How does a small protein grip a surface that mixes aromatic rings with charged and polar groups? Covering rings frees water, but burying a polar group without a partner costs energy. That is the problem posed by this DUF6922 domain-containing protein from Flavobacteriaceae, paired here with a 76-residue minibinder. Every structure and binding outcome below is computed, not measured.

Target: MKKTVNILEKIPNYVFWDLDVTKLNIHKDSDVIISRILMFSDFSNYSDNILFLESLYTEETIKRVIIASTERISDEICSLTSKRYNTPIKSKFNKYVYL

Starting binder: MSVEARARRALKKLLKKIRKNFAKLGIKVDDASADPTLVSDEDGDYVYFTINIDGVTIPIAYDAKTGRFIAIKRRQ

Backbone model:
């Protein structure tokens, strides 16, 4: 199995609703993979999702991506990640409620 | 062309792409749950839709400023 199929073993397929997951590359597409998983995170799944991301990427990479991301990552997840990494992370899109 | 008309055209293209992508994985995308609801508000021009992937209903919005779809959470 290719690396992109392993993502779907841990992450629900609807997280990548607009992408061809068979073409995702864990190394090349780290920005979109990190951003999208965090966008679909909430209190109930954040711990599992962040641990999965840390199994693939360094803390520095995850911090850099969430800070620069244009995806609609909730205030909640930005706050949780800010506390986890002891790094200020500001939500850019706080007017929408995510499902 | 209205924001709604652009959103509906973009949705047709999106659904075709989604079905193609998920067919590669053997995952069904159910058309019957893609029911557009037009909403414009003071904070922006967004057209709200729902789509159904593998039995999961996902609310999405067309962002008229960017021409892109975003996934959204409904309140509550």
């Amino acid at each position: 199995m290719k690396k992109t199929v392993n993502i779907l073993e841990k992450i629900p397929n609807y997280v990548f609703w607009d992408l061809d997951v068979t073409k995702l590359n864990i190394h090349k597409d780290s920005d979109v993979i990190i951003s999208r998983i965090l966008m679909f995170s909430d209190f109930s799944n954040y711990s599992d999702n962040i641990l999965f991301l840390e199994s693939l990427y360094t803390e520095e990479t995850i911090k850099r991506v969430i800070i620069a991301s244009t995806e609609r990552i909730s205030d909640e997840i930005c706050s949780l990640t800010s506390k986890r990494y002891n790094t200020p992370i500001k939500s850019k899109f706080n007017k929408y409620v995510y499902l | 062309m209205s924001v709604e008309a652009r959103a509906r055209r973009a949705l047709k293209k999106l659904l075709k792409k989604i079905r193609k992508n998920f067919a590669k994985l053997g995952i069904k995308v159910d058309d019957a749950s893609a029911d557009p609801t037009l909403v414009s508000d003071e904070d922006g021009d967004y057209v709200y839709f729902t789509i159904n992937i593998d039995g999961v209903t996902i609310p999405i919005a067309y962002d008229a400023k960017t021409g892109r779809f975003i996934a959204i959470k409904r309140r509550q």

Swaps are always in the binder, and each variant is made from the best design so far, the incumbent.

## Variant 1: helix and loop

With leucine in place of Ile18, alanine in place of Asp43 and leucine in place of Arg74, predicted binding is worse. Ile18 rests against the target's Trp17, while the other two only graze the target's tail. No reliable pose emerges, so the cause stays unclear.

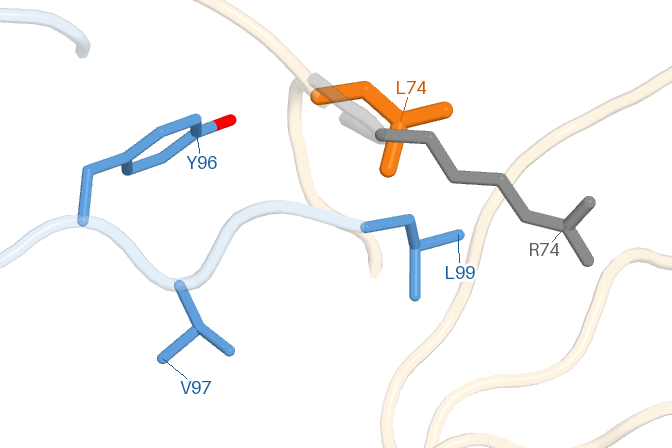
Leucine in place of Arg74 near target Tyr96, Val97 and Leu99, with the old side chain gray, the new orange and target residues blue. Throughout, dashed lines are the polar contacts of just the one model drawn; a bond that most other predictions lack is treated as absent in the text.

## Variant 2: around strand 5

Isoleucine in place of Phe69, leucine in place of Ala71 and glutamate in place of Lys73 are together very detrimental to predicted binding. Ala71 nestles against target Trp17 and Phe40, and Lys73 hydrogen-bonds to the backbone of target Ser41. Crowding or losing that donor could hurt, though the model settles on no pose.

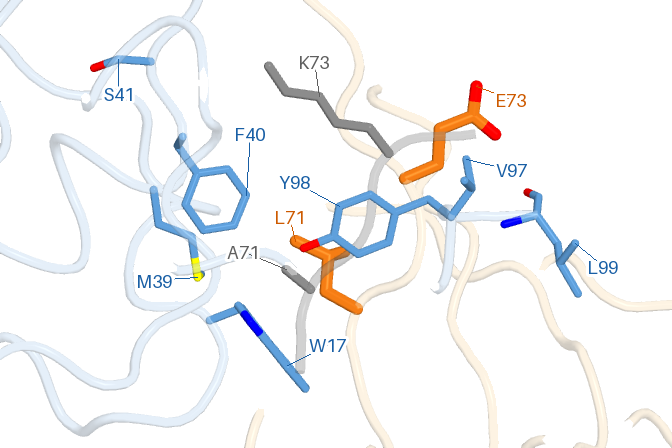
Glutamate in place of Lys73 and leucine in place of Ala71, with target Trp17, Phe40 and Ser41.

## Variant 3: two rings

The binder bearing proline in place of Tyr46 and alanine in place of Phe69 is predicted to underperform the incumbent. Tyr46 hydrogen-bonds to target Arg72, and Phe69 touches target Trp17. The new pose is uncertain, and proline, lacking a backbone NH, may also disturb strand 3.

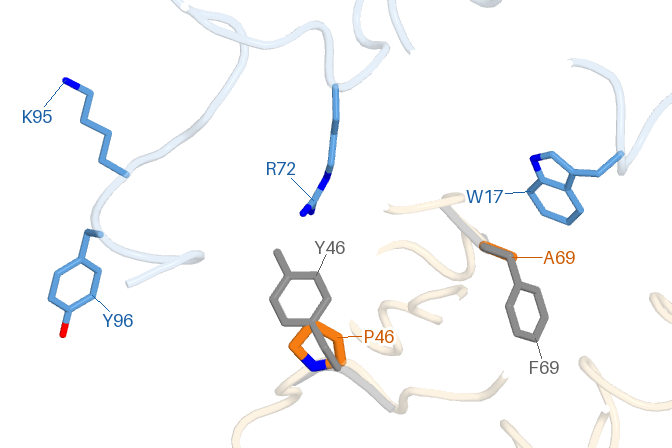
Proline in place of Tyr46 and alanine in place of Phe69, with target Trp17 and Arg72.

## Variant 4: polar substitutions

Given threonine in place of Asp43, serine in place of Ile72 and glutamate in place of Arg75, the model expects roughly unaltered binding. The pose shifts: Ser72 hydrogen-bonds to target Arg72 and Glu75 meets target Phe93, but the binder's Lys73 loses its hydrogen bond. Gains may offset losses, and the starting design remains the incumbent.

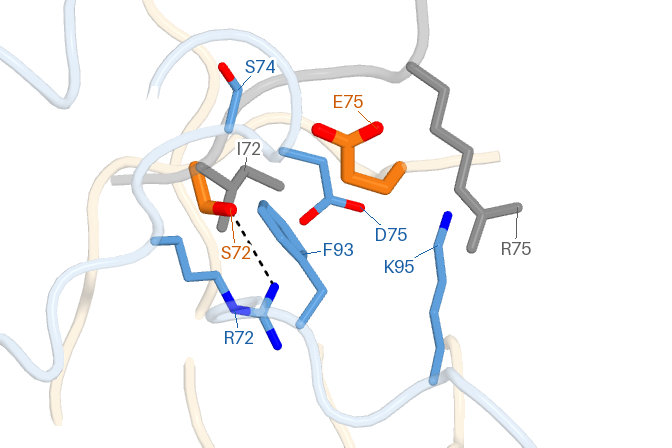
Glutamate in place of Arg75 and serine in place of Ile72 near target Arg72 and Phe93, with the old binder overlaid on the new pose.

## Variant 5: strands 3 and 5

Histidine in place of Tyr46, leucine in place of Phe69 and valine in place of Ile70 give a binder predicted to be looser. All three shrink side chains touching target Arg72 or Trp17. Thinner packing is plausible, but there is no trustworthy pose to check.

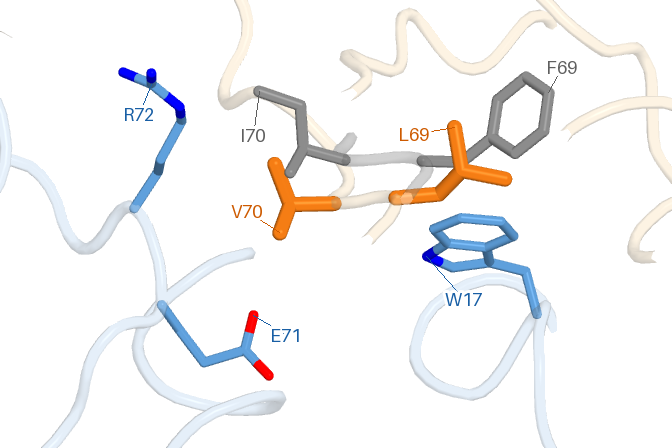
Valine in place of Ile70 and leucine in place of Phe69, with target Trp17 and Arg72.

## Variant 6: strands and loop

With threonine in place of Ile58, methionine in place of Phe69 and arginine in place of Lys73, predicted affinity falls sharply. Ile58 lies against target Tyr14, where a hydroxyl may be unwelcome. Arginine keeps lysine's charge but changes its shape. The pose is unresolved, so blame cannot be assigned.

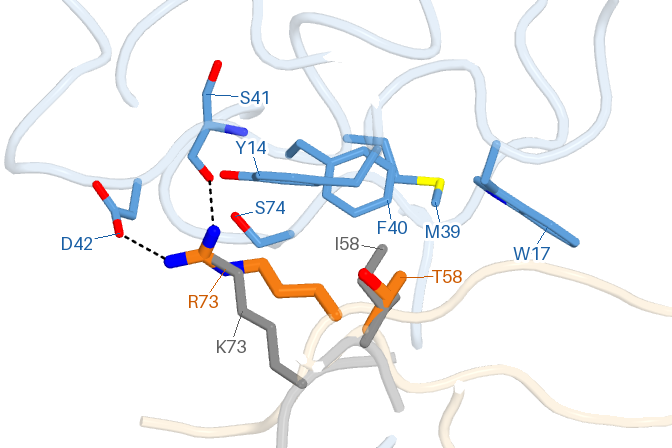
Arginine in place of Lys73 and threonine in place of Ile58, with target Tyr14, Trp17 and Ser41.

## Variant 7: two loops

The variant with lysine in place of Asp54 and phenylalanine in place of Arg75 is predicted to bind far worse, and has no dependable pose. Asp54 only brushes target Asn13 and Arg75 has no steady partner, so the contacts do not explain it.

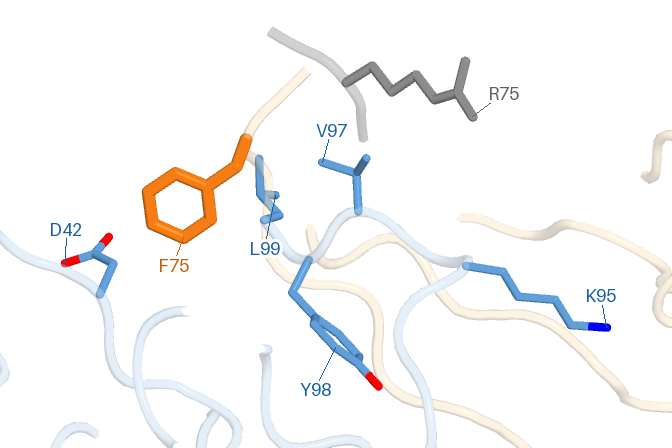
Phenylalanine in place of Arg75 near target Asp42, Lys95 and Tyr98, with the variant overlaid on the earlier pose.

## Variant 8: helix 1 and strand 5

For modelled binding, tryptophan in place of Phe22 with leucine in place of Ile72 is beneficial. Trp22 keeps phenylalanine's contacts with target Asn13 and Trp17, reaches target Val21, and hydrogen-bonds to that Trp17's backbone, which phenylalanine's ring cannot do. Leu72 turns a glancing touch on target Val97 and Leu99 into proper packing. Either could help, and both carry forward.

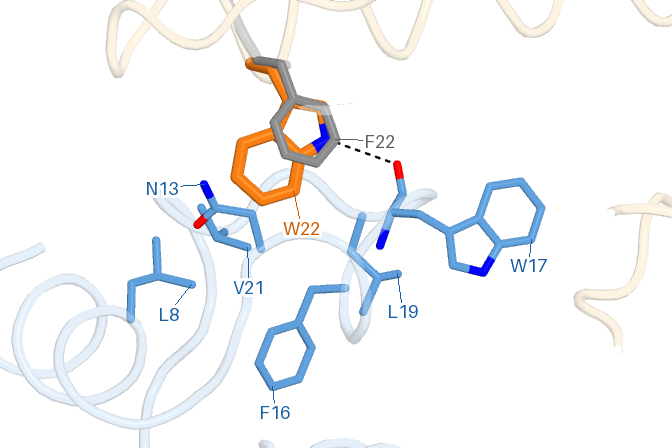
Tryptophan in place of Phe22, with target Asn13, Trp17 and Val21.

## Variant 9: strand 2 and a loop

The binder bearing arginine in place of Thr37, leucine in place of Val39 and lysine in place of Arg74 outperforms the incumbent in the prediction and replaces it. None of these positions grips the target before or after. Binder Tyr46 newly meets target Val97, but the gain is largely unexplained.

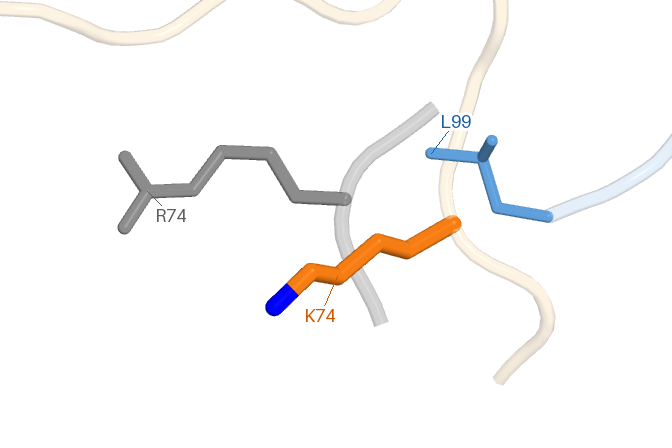
Lysine in place of Arg74, with target Leu99.

## Variant 10: two amides

Given asparagine in place of Asp43 and glutamine in place of Tyr48, the model expects improved binding, and both are kept. Yet Asp43's hydrogen bond to target Asn94 disappears, and Gln48 merely skims target Leu99, which tyrosine pressed against. These losses offer no explanation for the gain.

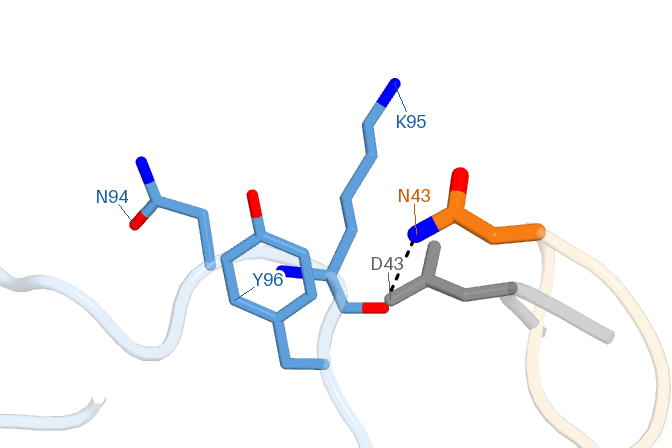
Asparagine in place of Asp43, with target Asn94 and Lys95.

## Variant 11: three strands

Alanine in place of Ser40, alanine in place of Asn52 and tryptophan in place of Phe69 give a binder predicted to be tighter, the new incumbent. Ala40 and binder Leu38 now form backbone hydrogen bonds with target Val97 and Leu99, respectively. Ala52 makes no steady contact, and Trp69 touches target Trp17 less than phenylalanine did. Pairing strand 2 with the target's tail probably helps, though no swap is isolated.

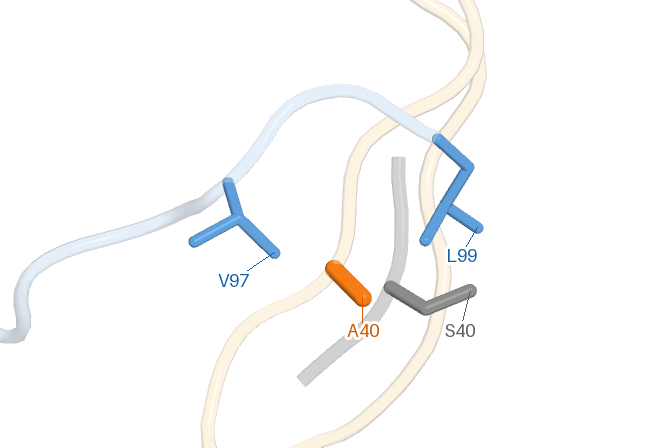
Alanine in place of Ser40, with target Val97 and Leu99.

## Variant 12: strand 3 and the terminus

With leucine in place of Tyr46 and phenylalanine in place of Gln76, predicted affinity goes down. Leu46 loses tyrosine's light touch on target Arg72, while Phe76 gains target Val97. That may not repay losses elsewhere, including binder Asp41's salt bridge to target Arg72.

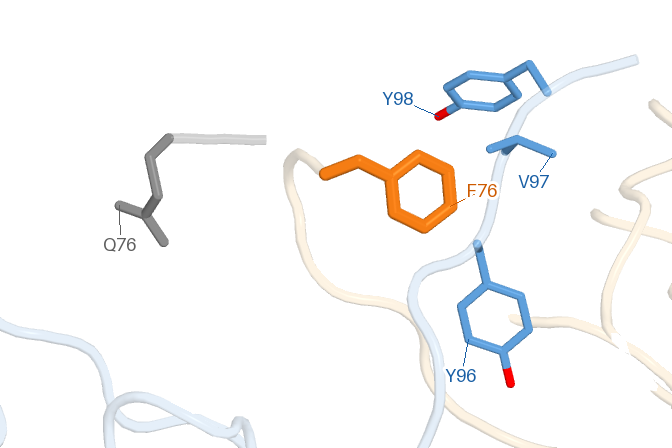
Phenylalanine in place of Gln76 near target Tyr96, Val97 and Tyr98, with the old binder overlaid on the new pose.

## Variant 13: helix 1 and strand 4

The variant with tyrosine in place of Leu11, isoleucine in place of Thr57 and valine in place of Ile58 is predicted to bind worse. The first two stay clear of the target. Valine, one carbon shorter, only grazes target Tyr14 and Trp17, suggesting that isoleucine fills this spot better.

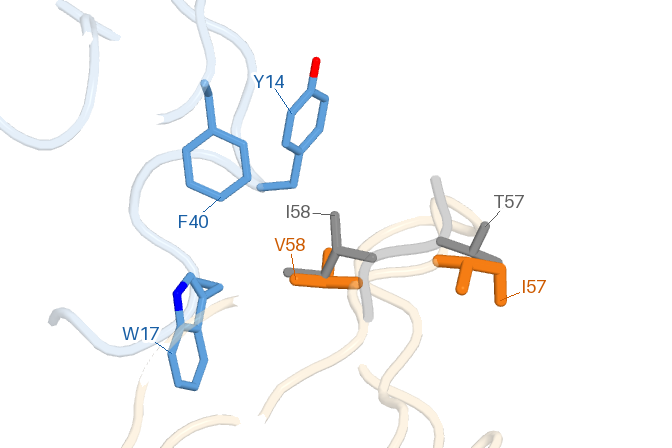
Valine in place of Ile58 and isoleucine in place of Thr57, with target Tyr14, Trp17 and Phe40.

## Variant 14: side-chain size

Tyrosine in place of Trp22, glycine in place of Gln48 and valine in place of Ile58 are strongly detrimental to computed binding. Tyr22 still hydrogen-bonds to the target's backbone but misses its Val21. Gly48 forfeits the hydrogen bond glutamine by now makes to target Tyr98, and Val58 trades target Tyr14 for Phe40. Binder Leu38's backbone pairing also breaks, so the damage is probably shared.

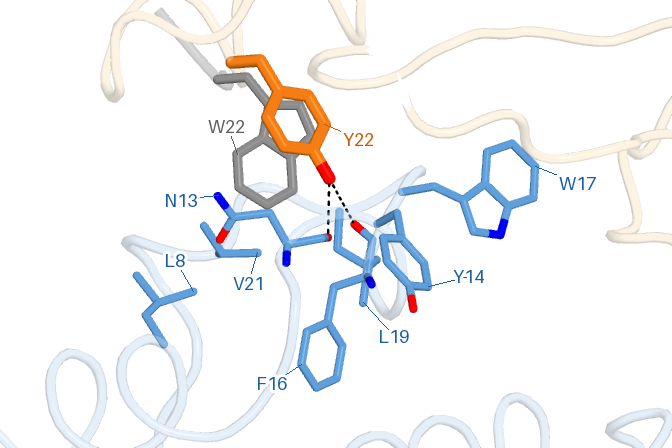
Tyrosine in place of Trp22, with target Asn13, Phe16, Trp17 and Val21.

## Variant 15: aliphatic positions

The binder bearing methionine in place of Leu14, methionine in place of Leu39 and threonine in place of Ile60 is predicted to fall far short of the incumbent. Thr60 still meets target Trp17, but Met14 nearly lets go of it, and Met39 abandons target Tyr96 and Tyr98. Flexible methionine may hold these rings less well than leucine.

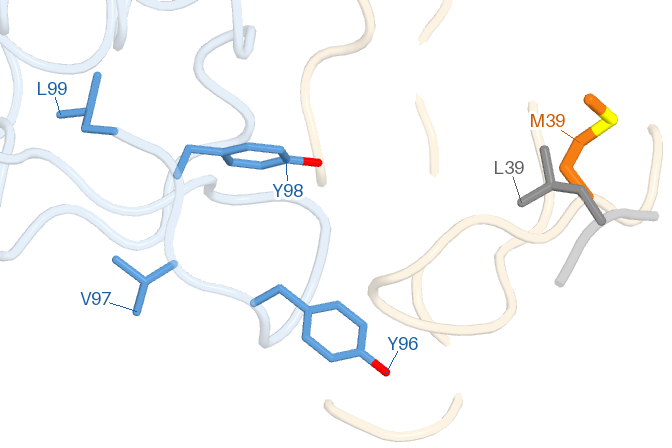
Methionine in place of Leu39, with target Tyr96 and Tyr98.

## Variant 16: charges

Given serine in place of Asp41, arginine in place of Tyr46 and leucine in place of Gln76, the model expects diminished binding. The pose shifts, and Leu76 finds no partner. Target Arg72 loses its salt bridge with Asp41 and now faces Arg46, so repulsion plausibly replaces attraction.

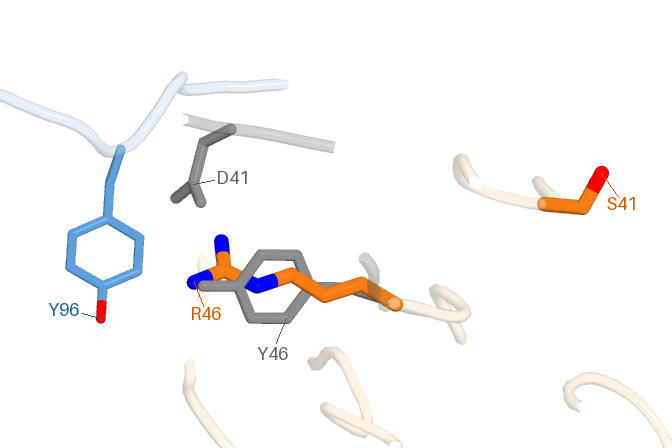
Serine in place of Asp41 and arginine in place of Tyr46 near target Tyr96, with the old binder overlaid on the new pose.

## Variant 17: loop and strand 4

Histidine in place of Asn43 and methionine in place of Ile60 give a binder predicted to be much looser. Both keep their predecessors' contacts, with target Arg72 and Trp17 respectively, yet binder Ile18, Ile27 and Ile51 lose theirs. As with threonine at position 60, touching the ring may matter less than supporting the neighbors.

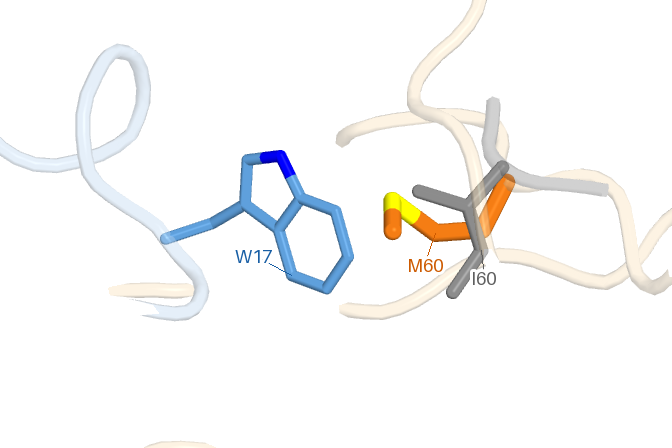
Methionine in place of Ile60, with target Trp17.

## What the predictions favor

The best design is variant 11, which also carries the swaps of variants 8, 9 and 10. It has a confident modelled interface and is predicted to bind far better than the start.

Final binder: MSVEARARRALKKLLKKIRKNWAKLGIKVDDASADPRLLADENGDYVQFTIAIDGVTIPIAYDAKTGRWIALKKRQ

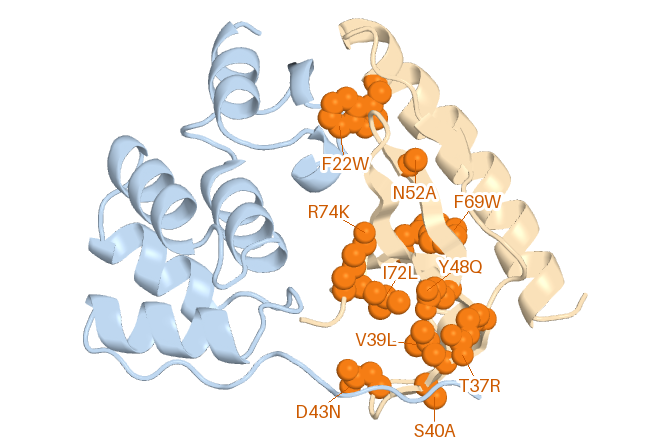
The final complex, with the target pale blue, the binder pale orange and side chains that differ from the start as orange spheres.

The predictions favor a hydrophobic cradle for target Trp17, built from binder Leu14, Trp22, Ile51, Ile53, Ile58, Ile60 and a small Ala71, with tryptophan also donating a backbone hydrogen bond. They favor pairing binder Leu38 and Ala40 with the backbone of the target's tail, while Leu39 and Gln48 engage its tyrosines. At the rim, binder Asp41 complements target Arg72, binder Lys24 complements target Asp20, and binder Lys73 bonds to the backbone of target Ser41.

They disfavor shortening Ile58, replacing Ile60, Lys73 or Tyr46, losing the aromatic ring at binder position 69, and bringing positive charge near target Arg72. Every swap came with others, so these are tendencies rather than single-residue rules.